User: The target is a DUF6841 domain-containing protein from Alphaproteobacteria.

Target sequence: MRDVTAEIQDLFDRYLSAWNARDFHAVADCYAEPSLFILPHATVPIADKDALVALLGTIFDGLDAEGFSHTEIGALTARACGENLAVVDATDVRRLRKDGSVLEIIDGHYIARQVVGIWCFTVATACAPGWKGQRDEQV

Starting antibody Fv, numbered sequentially along each chain: VH: QVQLQQSGAELVRPGTSVKISCKASGYTFIISIMGWVKQRPGHGLEWIGDINLITGKINYNEKFKGKATLTADTSSSTAYMQLSSLTSEDSAVYFCATLLNRATYWGQGTTLTVSS VL: DIQMTQSSSSFSVSLGDRTTITCKASEDIDNLLAWFQQKPGNAPRLLISGATNLFTGVPSRFSGSGSGKDYTLSITSLQTEDVATYYCQQKFLGPYTFGGGTKLEIK

Computed backbone of the complex, before any changes:
């Protein structure tokens, strides 16, 4: 199995840097066209980078309202899935508020695709790592 | 073109509940945040709360917790606000407002009159 | 909650003149400020997002400026259709609070 961790680390570093800078076009450059976002309450097909920029604008409308400052990551692992696919797990992803408190902790899971030696995400999802400050959320 | 069509005016008695609807069209409902705003003469605009349709998270202004309940039906692209235990203080115009990519779009308003 | 103060409740201004409407936040809101126009009987209408970004379809005689806690909406060459109440709103931290409004009238 080919080790792609260094290549995927480079992709993720660019993605996280762009995300923290709120450079939505640079975030979108880390994704293939089309891409798929699988969120807890919606599956969102993203046809192109303009659609992704618009989605990011709305996501940040919500994050900023809760005092969001930036995201930090605990660990990144990547496993090749054939020649041109990788399964990417970002664990202990911490979203921090401007006052230094933790807004939320999540895990991020991605499928990355390599085209012409360039890795991009094609599927993104996020979920709670098992603790998110509430249990038994029923609604 | 983004459009938010609210349900019609309501005249209700104190102590009852009412449910106001906001039907969205012209954009992808599930990648939006739907907010609700109260306006009374002389009191300006008050943000009641919002439902983030991307995450499912609902945030209430503390002043309206227990008064307002926000829900949505993604199959009909419709958001709802229920107001309970109505008093004359709840008489107002209520707006839905959707947040899309840093912009805000408003419904036409629903007038609620609570009278005995 | 972040308090938003519009110090003037109303202005009377001559047609064709320039006017400014101010809005002060109780905390630094990092330019996450919107301006809305509301005419009697109508819903508010977005004019400016992010303190300075003119919304699509809004006439170029409207502009926004400011930073930190202090923000300004400017209207140049005032027109009759600009008679309205103007609200600022912070989008920095929930709940999204509004200023008290500034009513603009033409003499």
């Amino acid at each position: 199995m080919r080790d792609v961790t260094a290549e995927i680390q480079d992709l993720f570093d660019r993605y996280l840097s762009a995300w923290n800078a709120r450079d939505f076009h640079a975030v979108a450059d880390c994704y293939a066209e089309p891409s798929l976002f699988i969120l807890p309450h919606a599956t969102v097909p993203i046809a192109d980078k303009d659609a992704l920029v618009a989605l990011l604008g709305t996501i940040f409308d919500g994050l900023d309202a809760e005092g969001f400052s930036h995201t930090e990551i605990g660990a990144l692992t990547a496993r090749a899935c054939g020649e041109n696919l990788a399964v990417v797990d970002a664990t202990d992803v911490r979203r921090l508020r401007k006052d230094g408190s933790v807004l939320e902790i999540i895990d991020g899971h991605y499928i990355a695709r390599q085209v012409v030696g360039i890795w991009c995400f094609t599927v993104a999802t996020a979920c709670a790592p098992g603790w998110k400050g509430q249990r038994d959320e029923q609604v | 073109q983004v459009q938010l069509q609210q349900s019609g005016a309501e005249l209700v008695r104190p102590g009852t509940s009412v449910k106001i609807s906001c039907k969205a069209s012209g954009y992808t409902f599930i990648i939006s945040i739907m907010g609700w705003v109260k306006q009374r003469p002389g009191h300006g605009l008050e943000w009641i709360g919002d439902i983030n349709l991307i995450t499912g998270k609902i945030n209430y202004n503390e002043k309206f917790k227990g008064k307002a309940t926000l829900t949505a039906d993604t199959s009909s692209s419709t958001a709802y606000m229920q107001l309970s235990s109505l008093t004359s203080e709840d008489s107002a115009v209520y707006f839905c407002a959707t947040l899309l990519n840093r912009a805000t779009y408003w419904g036409q308003g629903t007038t609620l009159t609570v009278s005995s | 909650d972040i308090q938003m103060t519009q110090s003037s409740s109303s202005f009377s201004v001559s047609l064709g003149d320039r006017t400014t409407i101010t809005c002060k936040a109780s905390e630094d809101i990092d330019n996450l400020l919107a301006w809305f126009q509301q005419k009697p009987g109508n819903a508010p209408r977005l004019l400016i997002s992010g303190a300075t970004n003119l919304f699509t379809g809004v006439p170029s005689r409207f502009s926004g400026s400011g930073s930190g806690k202090d923000y300004t909406l400017s209207i140049t060459s005032l027109q009759t259709e600009d008679v309205a109440t103007y609200y600022c709103q912070q989008k920095f931290l929930g709940p999204y609070t509004f200023g008290g409004g500034t009513k603009l009238e033409i003499k």

Model: All structures and binding changes here are computed predictions, not measurements.

User: Does VH Ile31Leu give stronger binding than the starting design?

Model: Yes, stronger binding is predicted, and this design becomes the parent. In CDR-H1, Ile31 rests against target Val44 and Leu55, while leucine keeps only Val44 in this model. Its different branching may suit the hydrophobic patch, but the contacts alone do not explain the gain.

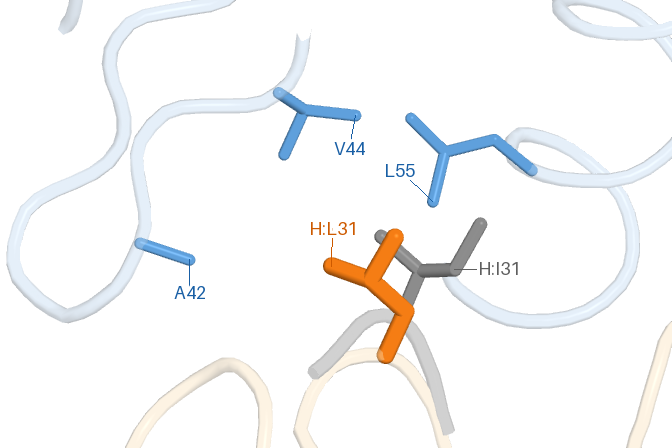
VH Ile31Leu, with the old side chain gray, the new one orange, and target Ala42, Val44 and Leu55 blue. Here and below, any dashes link polar atoms that lie close in one sampled model; only those that persist from model to model count as bonds in the text.

User: Could VH Gly56Leu/VL Phe55His boost affinity for the target?

Model: Yes, a boost is predicted, and both edits carry forward. In CDR-H2, Gly56 only grazes target His41, whereas leucine lays a side chain against it. VL position 55, in CDR-L2, has no lasting target contact before or after. The added packing is a plausible cause, but neither edit is tested alone.

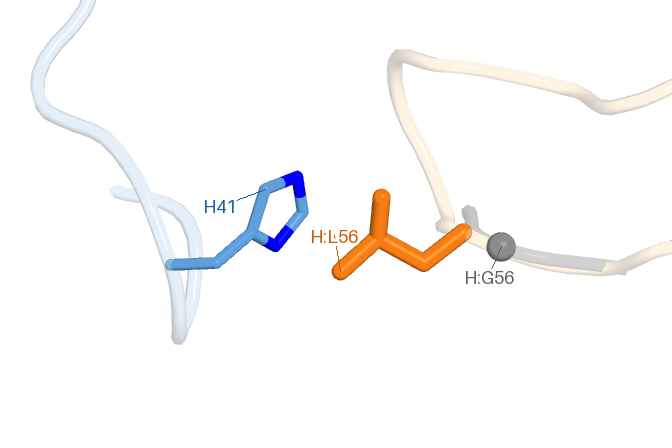
VH Gly56Leu beside target His41.

User: Suppose VH Asn101Tyr goes in. What happens to binding?

Model: Predicted binding decreases, so the parent stays. In CDR-H3, Asn101 touches target Ala54 and makes a backbone hydrogen bond with Thr58. Tyrosine keeps Ala54 and reaches target Phe24 and Gly57, but the bond disappears and nearby contacts shift. Extra aromatic surface apparently fails to compensate.

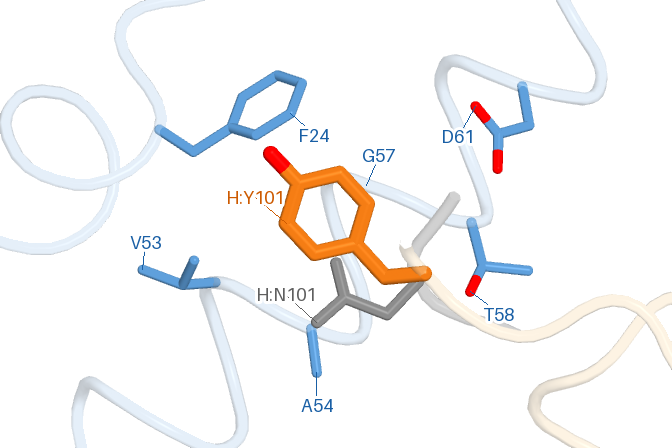
VH Asn101Tyr among target Phe24, Ala54, Gly57 and Thr58.

User: Does VL Asp30Trp bring stronger binding than the parent's?

Model: No, modelled binding roughly matches the parent's, and the edit is dropped. Asp30 in CDR-L1 has no consistent target partner, while tryptophan leans on target Lys98. A ring can lie along lysine's hydrocarbon stem, but that seems to add little here.

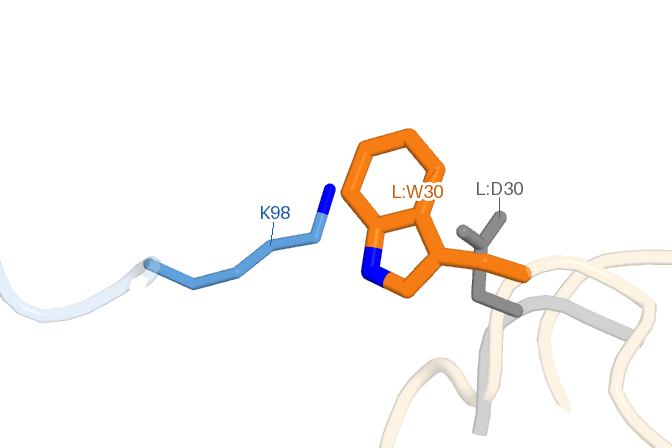
VL Asp30Trp beside target Lys98.

User: Could VH Arg102Pro raise affinity?

Model: No, it is predicted to reduce binding sharply. In CDR-H3, Arg102 forms salt bridges with target Asp61 and Asp64, makes a backbone hydrogen bond with Asp61, and lies against Gly57 and Phe60. Proline loses all of these. Neither relief from the like charge of target Arg22 nor a new bond from VH Asn101 to Asp61 makes up the loss, suggesting that this acidic patch suits arginine. The parent stays.

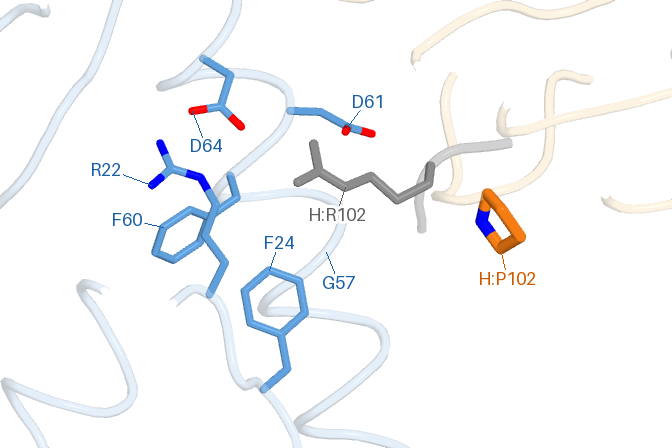
VH Arg102Pro with target Arg22, Gly57, Phe60, Asp61 and Asp64.

User: What happens to binding with VH Lys57Arg?

Model: Predicted binding stays about level, so lysine remains. Both residues form a salt bridge from CDR-H2 to target Glu66. Arginine also presses against Glu66 and bridges to target Glu104. Changes elsewhere, including lost contact between VL Leu32 and target Asp64, may offset that addition.

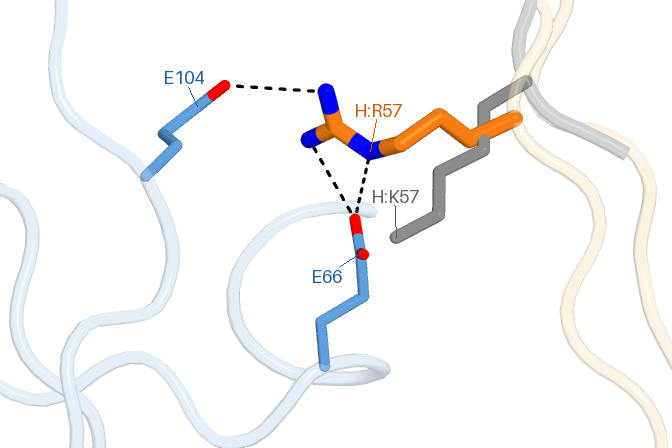
VH Lys57Arg with target Glu66 and Glu104.

User: Does VL Phe92Tyr improve on the parent's binding?

Model: No, computed binding is about the same, and phenylalanine stays. Either ring in CDR-L3 sits against target Lys98, and the added hydroxyl finds no evident partner.

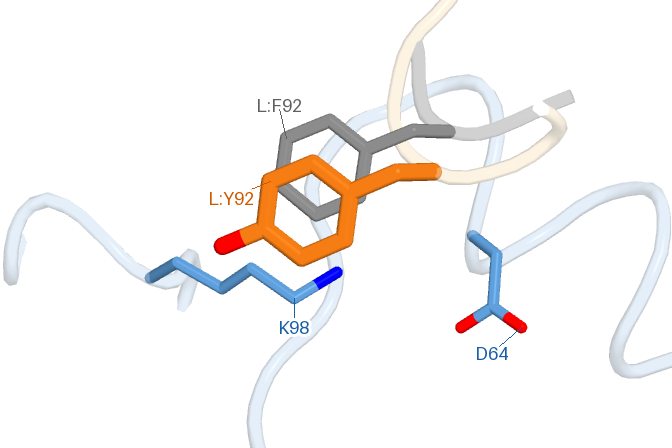
VL Phe92Tyr near target Asp64 and Lys98.

User: Could VH Ile33Trp boost binding?

Model: No, a large reduction is predicted, and the parent is unchanged. Ile33 in CDR-H1 nestles against Thr58 and Asp61 on a target helix. With tryptophan, the complex cannot be modelled reliably, so its contacts are unknown. The bulky ring may simply not fit there.

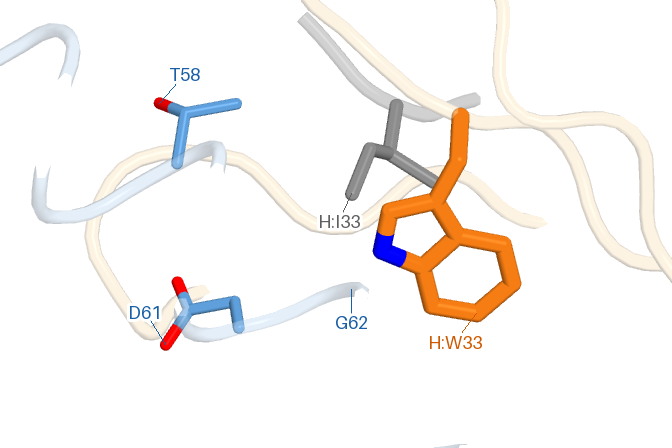
VH Ile33Trp with target Thr58, Asp61 and Gly62.

User: If VH Asn52Tyr/Leu56Gln is introduced, how does binding respond?

Model: Predicted binding falls steeply, and neither edit is kept. In the parent's CDR-H2, Asn52 brushes target Gly62 and Leu56 rests on target His41. The variant has no dependable placement on the target. Tyrosine might crowd the helix, or polar glutamine might weaken the His41 packing, but this trial cannot separate them.

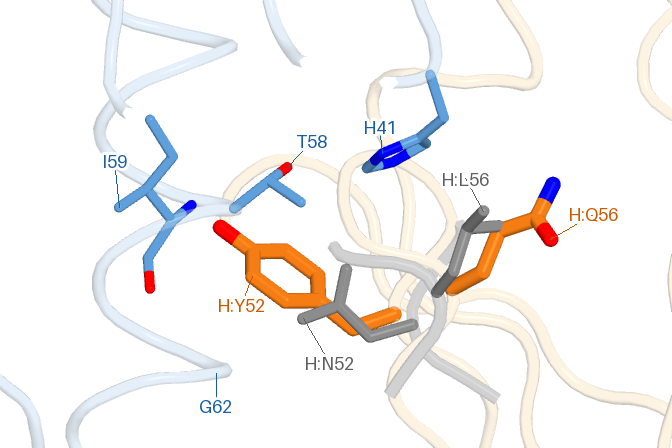
VH Asn52Tyr/Leu56Gln with target His41, Thr58, Ile59 and Gly62.

User: Does VH Ile33Tyr bind more strongly than the parent?

Model: No, modelled binding weakens greatly, so isoleucine stays. The structure is too uncertain to show what replaces its contacts with target Thr58 and Asp61. Since tryptophan fares similarly, the likely problem is too little room for a large aromatic ring.

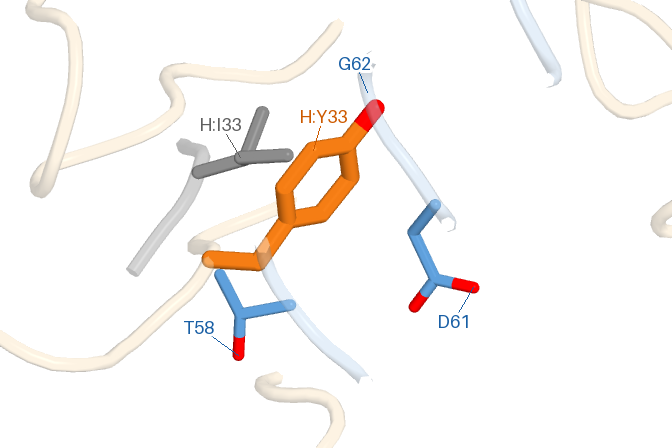
VH Ile33Tyr with target Thr58, Asp61 and Gly62.

User: Could VH Leu31Arg/Ile54Val increase affinity?

Model: No, predicted affinity drops far below the parent's, and both edits are discarded. In this parent, Leu31 touches both target Val44 and Leu55, while Ile54 meets target Thr58 and makes a backbone hydrogen bond with His41. No trustworthy arrangement emerges for the variant. A charge on a hydrophobic patch could be costly, as could valine's shorter reach, but their shares are unknown.

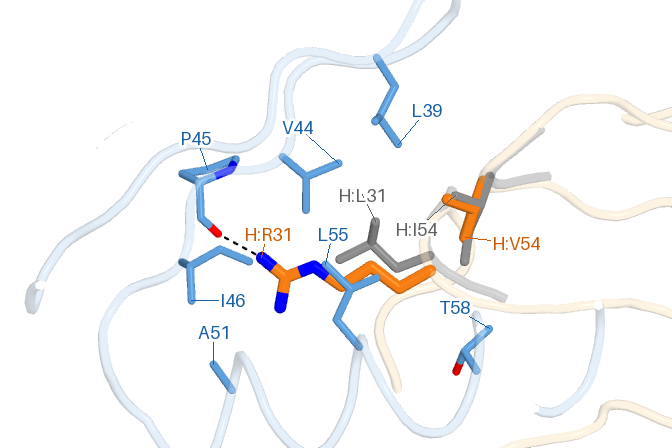
VH Leu31Arg/Ile54Val with target Leu39, Val44, Leu55 and Thr58.

User: Suppose the edit is VH Leu53Gly. What happens?

Model: Computed binding decreases sharply, and leucine is retained. Leu53 in CDR-H2 makes a backbone hydrogen bond with target His41. Glycine could in principle do the same, so the loss may reflect a floppier, less supported loop. The variant's model is too doubtful to confirm this.

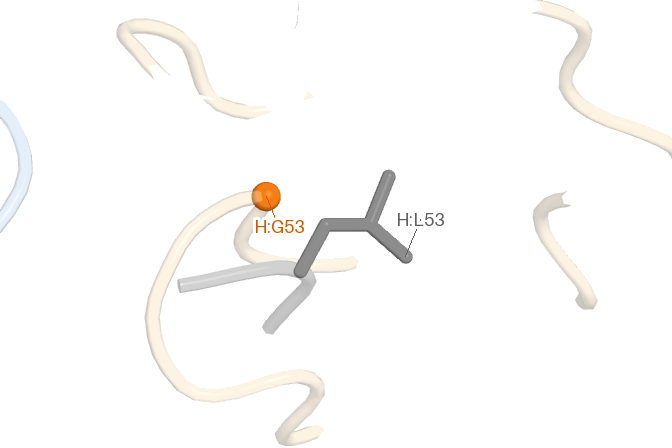
VH Leu53Gly, with no target residue near enough to be drawn.

User: Does VH Leu100Glu strengthen binding?

Model: No, much weaker binding is predicted, and the parent stands. Leu100 in CDR-H3 only skims target Thr58 and Asp61, and the glutamate variant cannot be placed with confidence. Its negative charge may repel Asp61, or the loop may need leucine to hold its shape.

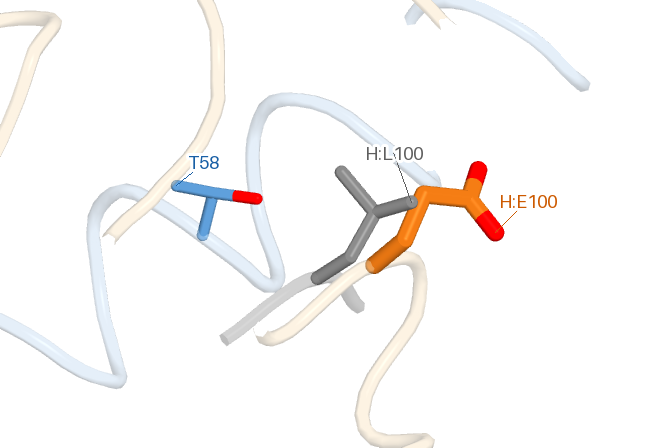
VH Leu100Glu near target Thr58.

User: Could VH Ile54Ser boost affinity?

Model: No, a large loss is expected, so the edit is dropped. Ile54 contacts target Thr58 and shares a backbone hydrogen bond with target His41, whereas serine merely brushes His41. The bond from VH Leu53 to His41 also goes, as does the contact of VH Ile33 with Thr58, though VH Asn59 gains a bond to target Glu66. Isoleucine's hydrophobic bulk probably helps seat its neighbours.

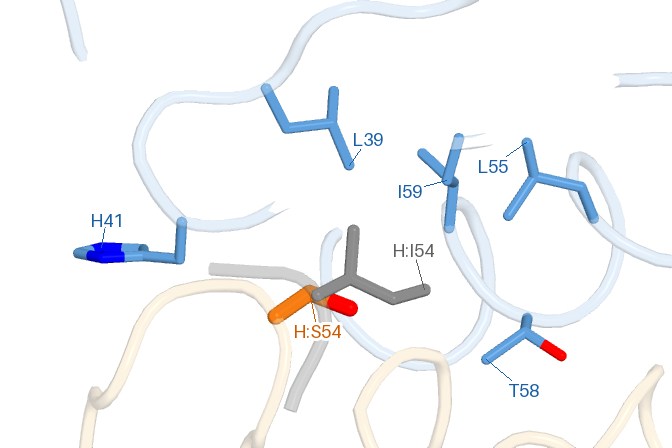
VH Ile54Ser among target Leu39, His41, Leu55, Thr58 and Ile59.

User: What does VH Lys57His do to binding?

Model: Predicted binding decreases, and lysine stays. The salt bridge to target Glu66 becomes a hydrogen bond from the shorter, mostly neutral histidine. VL Leu32 also loses target Asp64, but that happens with arginine too, at no net cost. Positive charge is therefore the likelier distinction.

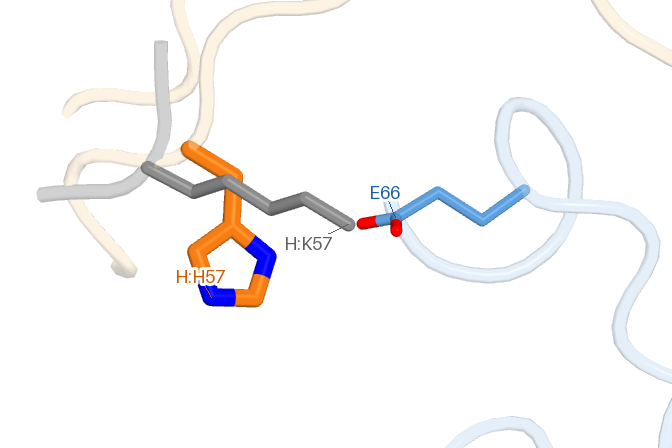
VH Lys57His beside target Glu66.

User: Does VL Tyr96Arg bring stronger binding than the parent's?

Model: Yes, stronger binding is predicted, and the edit carries forward. In CDR-L3, Tyr96 hydrogen-bonds to the backbone of target Asp61 and touches Ala65. Arginine keeps the bond and gives up Ala65, while VH Arg102 no longer sits close to the like-charged target Arg22. Reduced repulsion, or extra positive charge near the acidic helix, may help, though no new salt bridge appears.

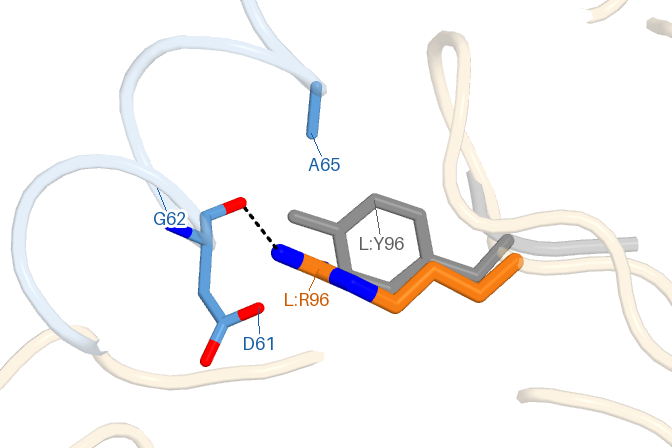
VL Tyr96Arg with target Asp61, Gly62 and Ala65.

User: Which design is best overall?

Model: The one carrying VH Ile31Leu/Gly56Leu and VL Phe55His/Tyr96Arg. Its predicted binding is far better than the starting design's, and its interface is modelled with confidence.

Final sequence: VH: QVQLQQSGAELVRPGTSVKISCKASGYTFILSIMGWVKQRPGHGLEWIGDINLITLKINYNEKFKGKATLTADTSSSTAYMQLSSLTSEDSAVYFCATLLNRATYWGQGTTLTVSS VL: DIQMTQSSSSFSVSLGDRTTITCKASEDIDNLLAWFQQKPGNAPRLLISGATNLHTGVPSRFSGSGSGKDYTLSITSLQTEDVATYYCQQKFLGPRTFGGGTKLEIK

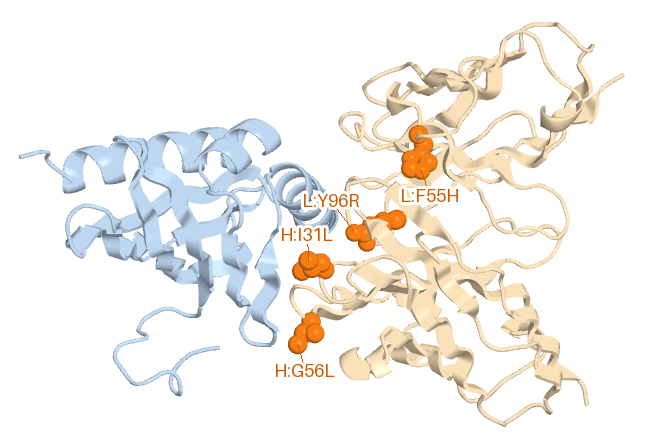
The final complex, with the target pale blue, the binder pale orange, and side chains that differ from the start as orange spheres.

User: What does this target want from a binder?

Model: The predictions favor positive charge facing the target's acidic helical surface: VH Arg102 at Asp61 and Asp64, lysine or arginine at VH 57 for Glu66, and VL Arg96 at the Asp61 backbone.

They also favor aliphatic side chains, with VH Leu31 on target Val44 and Leu55, VH Ile33 on Thr58 and Asp61, VH Ile54 on Leu39 and Thr58, and possibly VH Leu56 on His41. Backbone hydrogen bonds tie VH Leu53 and Ile54 to target His41, VH Asn101 to Thr58, and VL Gly94 to Ala65. Either phenylalanine or tyrosine serves at VL 92, against target Lys98.

In VH, they disfavor large rings at 33, tyrosine at 101, glycine at 53, serine at 54, glutamate at 100, histidine at 57 and proline at 102. Reaching for extra contact with target Lys98 or Glu104 brings no clear predicted gain.